# Side-chain replacements in a minibinder against a HEPN domain protein

The target was a HEPN domain-containing protein from Desulfobulbales, possibly a single domain of it: MNIVQIDNWQEYLRDGEQFLGTADRALIKRSEIFTPVILYNIACMGIEKLIMAFLMKHGDLAENHTMEDLAYALKKHINLSESFAEKLQFLDKFQEICDLDSYVTHPLTRDDAIKILAIGREVRNLLLPLLT

The starting design was a 72-residue minibinder: SRRARGLRVLAQIKVAVDRLREDVAEAEKDGSAEARQAIAEDLDDIDVLIKAARIIAESVGVTTWRKDLGVN

Structure prediction before any mutation:
């Protein structure tokens, strides 16, 4: 069976939209299920899926899936403002908090989750018109 | 760690399933459109959490992003 990159990008788009939509709804009324740490993971997975959908649609892939690396790959295809790239890099800073071994210093708060989801909406607003 | 992240997601799947059980019981009593909407949202939540758990579990074979990224 031949793997078609273009077909796979639509699955990534669908899943990315699902993840970000679920995270947005969860912030309002699903906090018991979607704690801030879970929201961070779901939102970042959704953001990665959207970026990968875009890259795959253009016949590309990212080397690594840090937000810094995803932003670098995006810059090869679109003019990404420094402000936007910095927001993606900001998401990488929560990686240590989400590691159980680092649980003691900076717990992820609801306010952090709000900022993270706002970044997710910005990614969606940027990429969705380019994917539809 | 990957194991800790996976266990954290699995714990929330259980919470979501418990919520679904409650909402089904309420829908059997009420039958309203709101009750059915709650069930649909619960199922979508569970679907997302299962997909996230699968991403975490699959990272065992693809470790290049595991340390550097909390996103699949």
């Amino acid at each position: 069976m031949n793997i078609v990159q273009i077909d796979n990008w639509q699955e990534y788009l669908r899943d990315g939209e699902q993840f970000l939509g679920t995270a947005d709804r969860a912030l309002i009324k699903r906090s018991e299920i979607f704690t801030p740490v879970i929201l961070y993971n779901i939102a970042c997975m959704g953001i990665e899926k959207l970026i990968m959908a875009f890259l795959m649609k253009h016949g590309d892939l990212a080397e690594n899936h840090t937000m810094e690396d995803l932003a670098y790959a995006l810059k090869k295809h679109i003019n990404l403002s420094e402000s936007f790239a910095e927001k993606l890099q900001f998401l990488d800073k929560f990686q240590e908090i989400c590691d159980l071994d680092s649980y003691v210093t900076h717990p992820l708060t609801r306010d952090d989750a709000i900022k993270i989801l706002a970044i997710g909406r910005e990614v969606r607003n940027l990429l969705l018109p380019l994917l539809t | 760690s990957r194991r800790a992240r996976g266990l954290r997601v699995l714990a929330q799947i259980k919470v979501a399933v418990d919520r679904l059980r409650e909402d089904v019981a309420e829908a059997e009593k009420d039958g309203s459109a709101e009750a059915r909407q709650a069930i649909a949202e619960d199922l979508d939540d569970i679907d997302v959490l299962i997909k996230a758990a699968r991403i975490i579990a699959e990272s065992v074979g693809v470790t290049t992003w595991r340390k550097d990224l909390g996103v699949n």

The site included a helical face of the target, with D15, Q18, F19, T22, I42 and M45, and a loop carrying R30, E32, I33 and F34. The binder's second helix lay along that face, and its first helix met the loop.

All structures and binding effects here were predicted by computer, and none was measured. Each design was built on the best one so far, which we call the parent. Replacements always refer to the binder.

## Design 1: V15I, D47S and K51E

We began with V15, which rested on target E32 and I33, and with D47 and K51, both hydrogen-bonded to target Q18. K51 also touched the target's F19 and formed a salt bridge with its D15. Predicted affinity decreased sharply.

I15 kept only target I33, S47 hardly reached target Q18, and E51 put negative charge beside target D15. Trading attraction for repulsion was a likely cause, though not an isolated one.

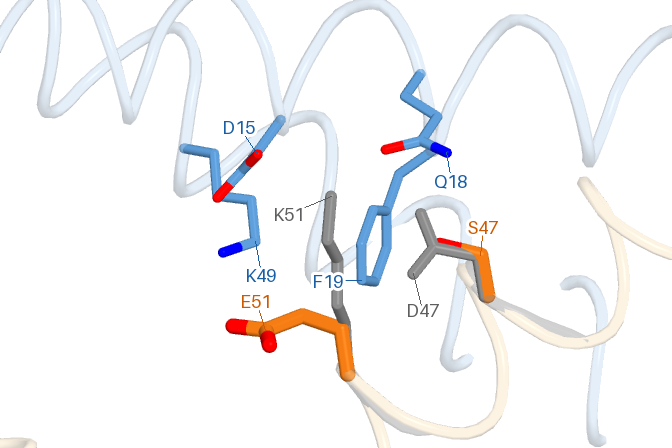
K51E and D47S near target D15, Q18, F19 and K49, with old side chains gray, new ones orange and target residues blue. Only one of the repeated predictions is pictured each time, with dashes for its possible hydrogen bonds; only those that persist from model to model count as bonds in the text.

## Design 2: K67L, D68Q and L69S

These third-helix residues had no lasting contact with the target. Replacing them was predicted to be harmless. The new side chains also stayed clear, which probably explained the tolerance, and the parent was retained.

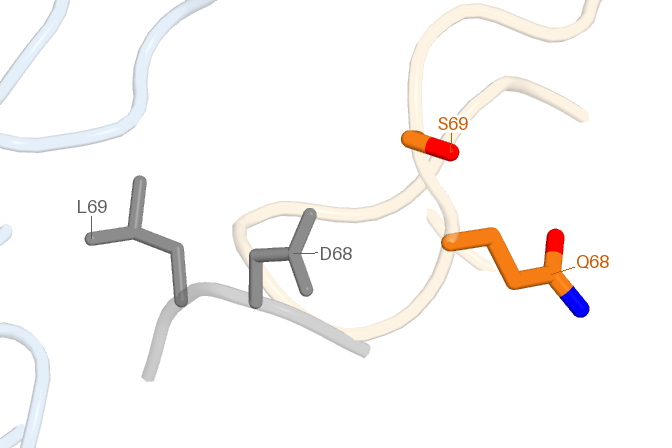
L69S and D68Q, with the old binder overlaid on the new pose and no target residue near enough to draw.

## Design 3: A16F, L49Y and I56N

A16 lay against target I33, L49 against target F34, and I56 against target M45. Predicted binding was weaker.

F16 reached target I33 and F34, Y49 turned to target I38, and polar N56 only grazed target M45. Binder Q12 lost its hydrogen bonds to the loop backbone, so the added rings may have crowded the loop.

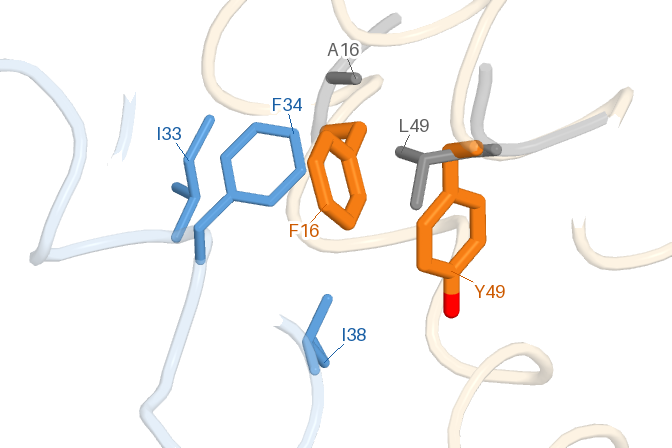
A16F and L49Y beside target I33, F34 and I38.

## Design 4: V9G, L49E and I55M

V9 brushed target I38, L49 sat on target F34, and I55 covered target F19 and M45. The combination was predicted to be very harmful.

M55 kept those partners and added target K49, but G9 lost contact and E49 only skimmed target F34, I38 and I42. A charge in this greasy patch was probably costly, and glycine may have loosened the first helix.

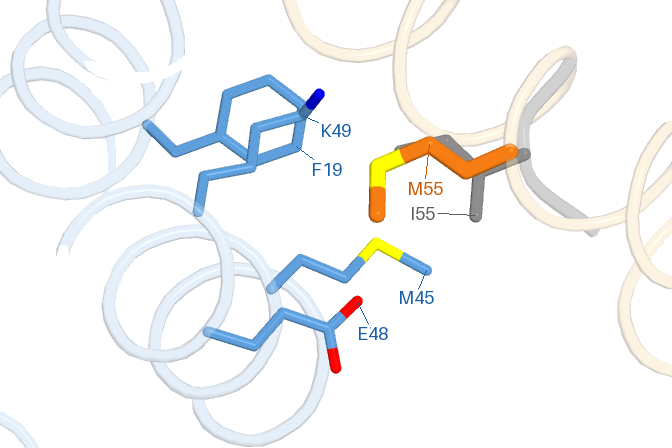
I55M among target F19, M45, E48 and K49.

## Design 5: D47S, A52M and D68A

D47 hydrogen-bonded to target Q18, A52 touched target M45, and D68 had no steady partner. This set was predicted to impair binding severely.

M52 spread across target N41, I42 and M45, so more contact was no guarantee of benefit. It may have been too bulky, while S47 again gave up the bond to target Q18.

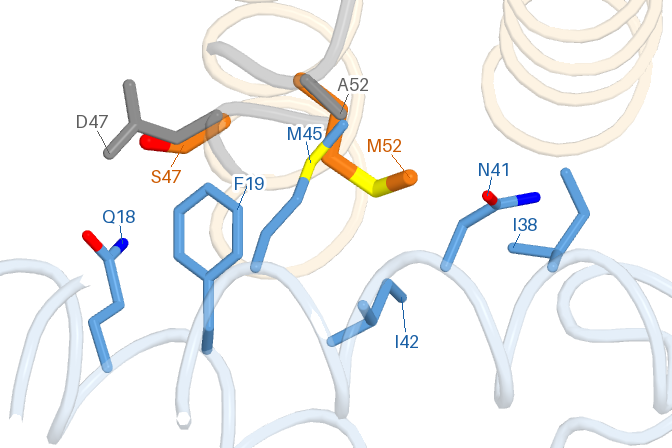
A52M and D47S with target Q18, F19, I38, N41, I42 and M45.

## Design 6: R8L, R19F and L69N

R8 touched target V37 and hydrogen-bonded to the backbone of target C98. R19 lay on target I33, attracted by the target's E32 but close to its positive R30. L69 was free. Predicted affinity decreased.

The binder shifted, with L8 on target I38 and F19 on target E32 and I33. Binder Q12 lost its bonds to the loop backbone, suggesting that new packing did not repay the lost polar contacts.

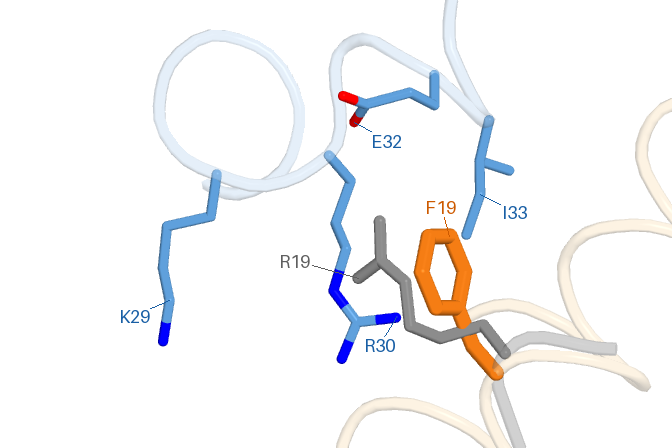
R19F beside target K29, R30, E32 and I33.

## Design 7: Q12A and K51F

Q12 hydrogen-bonded to the backbone of target E32 and I33 and touched target I38, while K51 engaged target D15, Q18 and F19. Predicted binding was far weaker.

No reliable pose emerged, so we had no new contacts to read. Removing polar anchors from both helices at once was a plausible explanation.

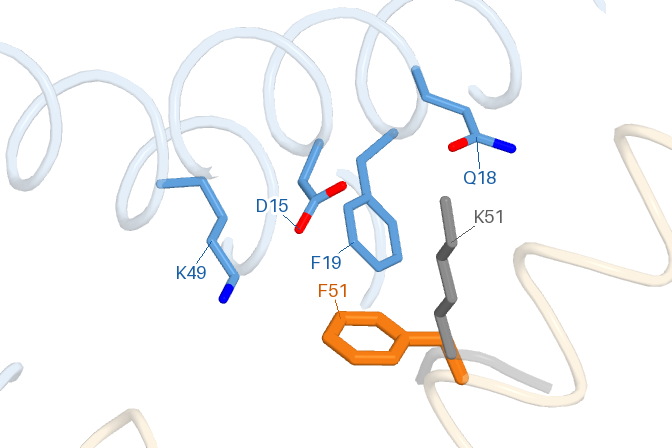
K51F near target D15, Q18, F19 and K49.

## Design 8: R19Y and G70P

R19 rested on target I33 and paired with target E32, whereas G70 sat in a loop without a partner. The pair was predicted to be strongly harmful.

Y19 settled on target R30 and I33, the pose moved, and binder E41 lost its salt bridge to target R30. For a second time a ring at 19 accompanied a displaced binder, although the noncontacting proline could have contributed.

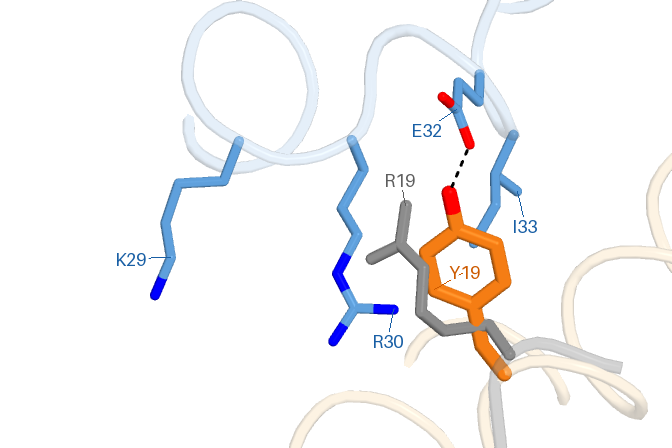
R19Y beside target K29, R30, E32 and I33.

## Design 9: S1Y and V71Y

At the chain ends, S1 grazed target D99 and L100, and V71 made no steady contact. These replacements were predicted to impair binding.

Y1 hydrogen-bonded to target Q95 and Y71 stayed free, but the binder moved and its W65 left target H65. That movement may have outweighed the new bond.

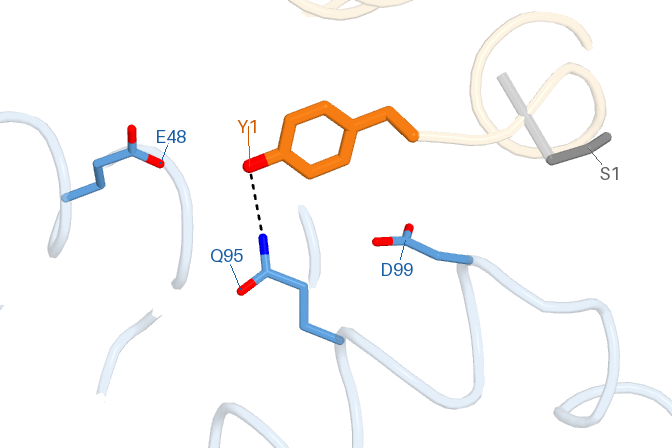
S1Y near target E48, Q95 and D99, with the old binder overlaid on the new pose.

## Design 10: A4E and D44E

A4 had no steady partner, and D44 only brushed target Q18, T22 and R25. Predicted affinity increased, and this design became the parent.

E4 remained free, while E44 lay against target Q18 and hydrogen-bonded to it. Glutamate's extra carbon probably supplied the reach in this pose. Neither replacement was tested alone, however, and binder R5 also gained a bond to target N41.

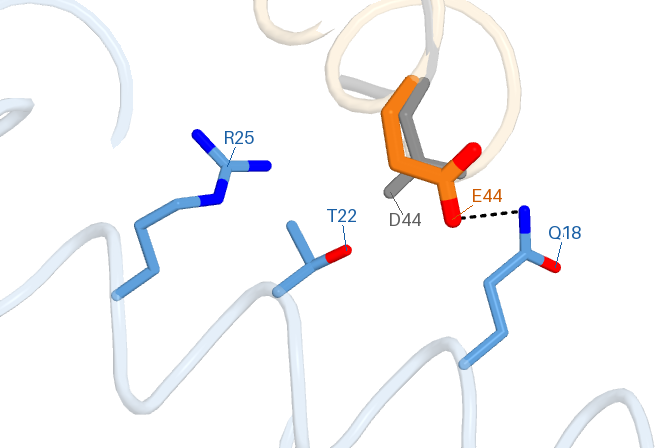
D44E with target Q18, T22 and R25.

## Design 11: Q12E and D68N

Q12 still held the backbone of target E32 and I33, and D68 now touched target H65. Predicted binding was weaker.

E12 kept only its packing on target I38, and N68 lost contact. Glutamate lacks glutamine's hydrogen-donating amide, which likely explained the missing backbone bonds.

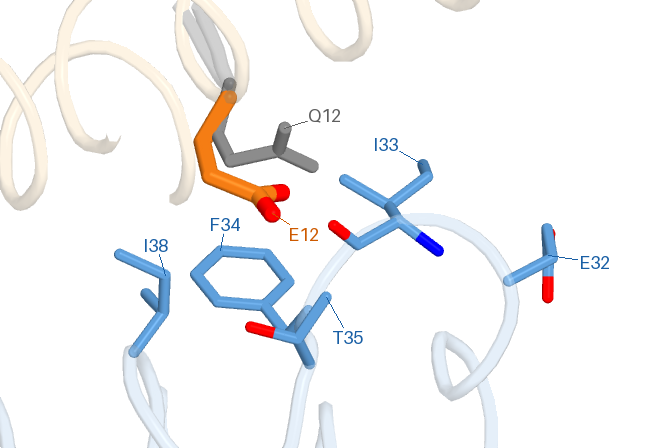
Q12E among target E32, I33, F34, T35 and I38.

## Design 12: Q12S, E44L and W65F

Q12 gripped the target loop and E44 held target Q18. In this parent, W65 lay across a broad target patch including Y12, E48, M52 and H65. The set was predicted to be harmful.

S12 still bonded to the backbone of target I33, but L44 could offer no side-chain hydrogen bond, and F65 merely grazed target E11. Any of these diminished contacts could have mattered.

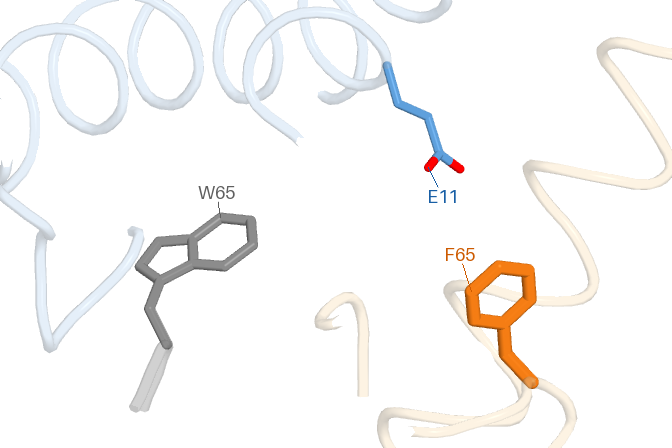
W65F near target E11, with the old binder overlaid on the new pose.

## Design 13: D45G and V60I

D45 formed salt bridges with target R25 and R30 and touched target F34, while V60 was free. Predicted affinity was essentially unchanged, and the parent stayed.

G45 lost those bridges, I60 made no contact, and binder E44 released target Q18. Perhaps new interactions compensated: binder R19 paired with target E32 again, and the backbone of binder A38 bonded to target R30.

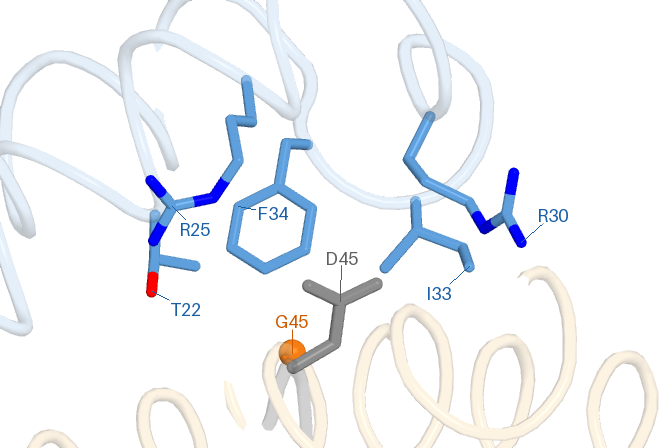
D45G with target T22, R25, R30, I33 and F34.

## Design 14: R2E, V9T and L43E

R2 and L43 had no lasting target contact, and V9 brushed target I38. The combination was predicted to improve binding, and it became the parent.

The pose shifted, and T9 rested on target V37, while E2 and E43 stayed free. Binder Q12 exchanged its backbone bonds for a hydrogen bond to target T35, and binder R5 paired with target D99. The gain may have come from this reseating of the first helix, but no single replacement could be credited.

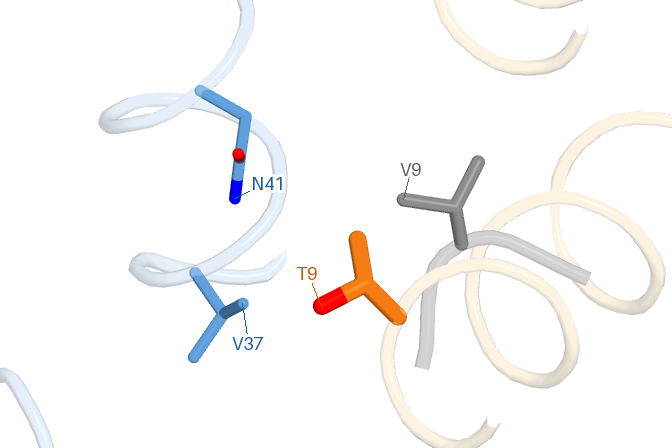
V9T near target V37 and N41, with the old binder overlaid on the new pose.

## Design 15: A16M, E44T and D47T

A16 touched target I33, and both E44 and D47 hydrogen-bonded to target Q18. Predicted affinity decreased.

Neither threonine held target Q18. M16 extended to target F34 and I38, while binder T9 left target V37 and binder Q12 left target T35. Bulk at 16 may again have disturbed the first helix, adding to the lost bonds.

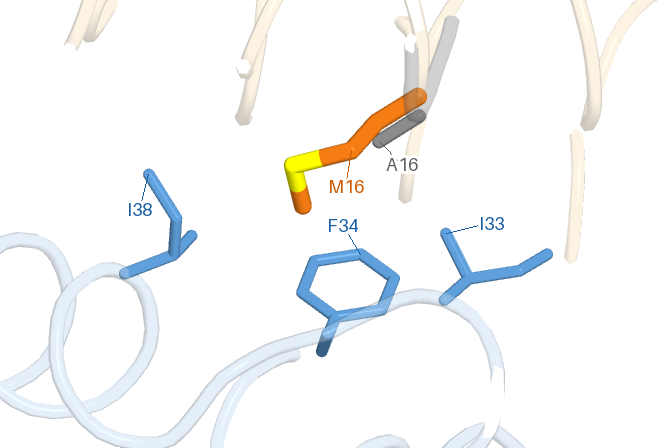
A16M against target I33, F34 and I38.

## Design 16: R19Q and E44D

R19 now touched only target I33, and E44 held target Q18. The pair was predicted to be harmless, and the parent was kept.

Q19 preserved the packing, and D44 hydrogen-bonded to target Q18 and T22. In this pose, then, the shorter acid apparently reached well enough, and position 19 needed no charge.

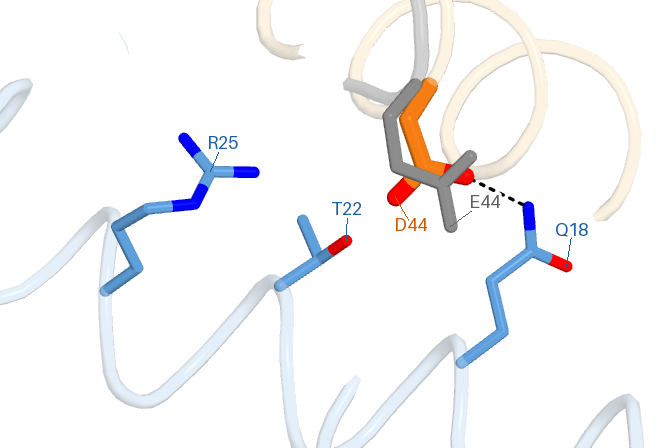
E44D with target Q18, T22 and R25.

## Design 17: R8K and Q12M

R8 no longer had a steady partner, while Q12 bonded to target T35 and touched target I38. Predicted binding was about as strong as before, so the parent remained.

K8 stayed free, and M12 lay across target T35, V37 and I38. Its nonpolar packing may have made up for the lost hydrogen bond.

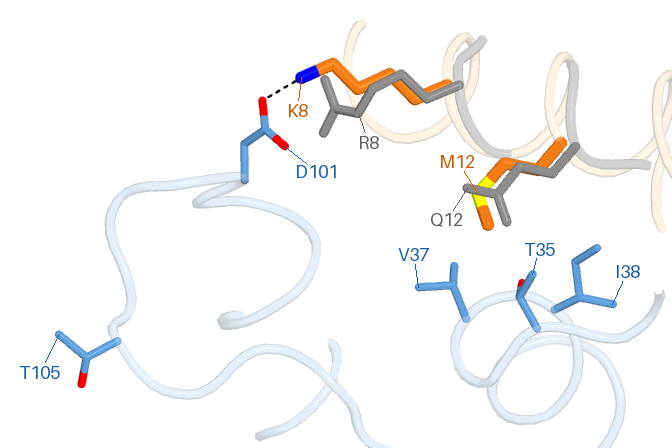
Q12M and R8K with target T35, V37, I38, D101 and T105.

## What the predictions favored

Design 14 was the best overall, carrying R2E, A4E, V9T, L43E and D44E. Its modelled interface was confident, and its predicted binding was far stronger than the starting design's.

Its sequence was: SERERGLRTLAQIKVAVDRLREDVAEAEKDGSAEARQAIAEDEEDIDVLIKAARIIAESVGVTTWRKDLGVN

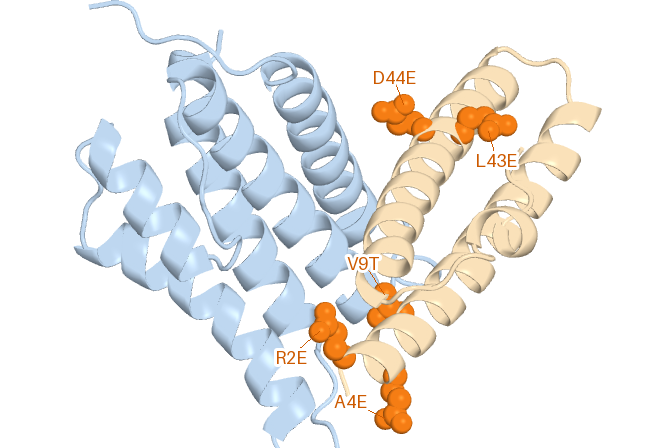
The whole final complex, with the target pale blue, the binder pale orange and side chains differing from the start as orange spheres.

Because replacements came in groups, the lessons were inferences. On the binder's second helix, the predictions favored an acid at 44 and aspartate at 47 for target Q18, and lysine at 51 for target D15. Nonpolar V48, L49, A52, I55 and I56 covered the target's F19, F34, I42 and M45. Binder E41, D42 and D45 met the target's basic K29, R30 and R25, though D45 appeared dispensable.

On the first helix, the favored pose put R5 by target D99, T9 on target V37, and I13 on target I38. It suited a long, uncharged residue at 12, glutamine or methionine, with small alanine at 16 and arginine or glutamine at 19 against target I33.

The predictions argued against bulk at binder positions 16 and 52, rings at 19, short or acidic residues at 12, serine or threonine at 47, and negative charge at 49 or 51.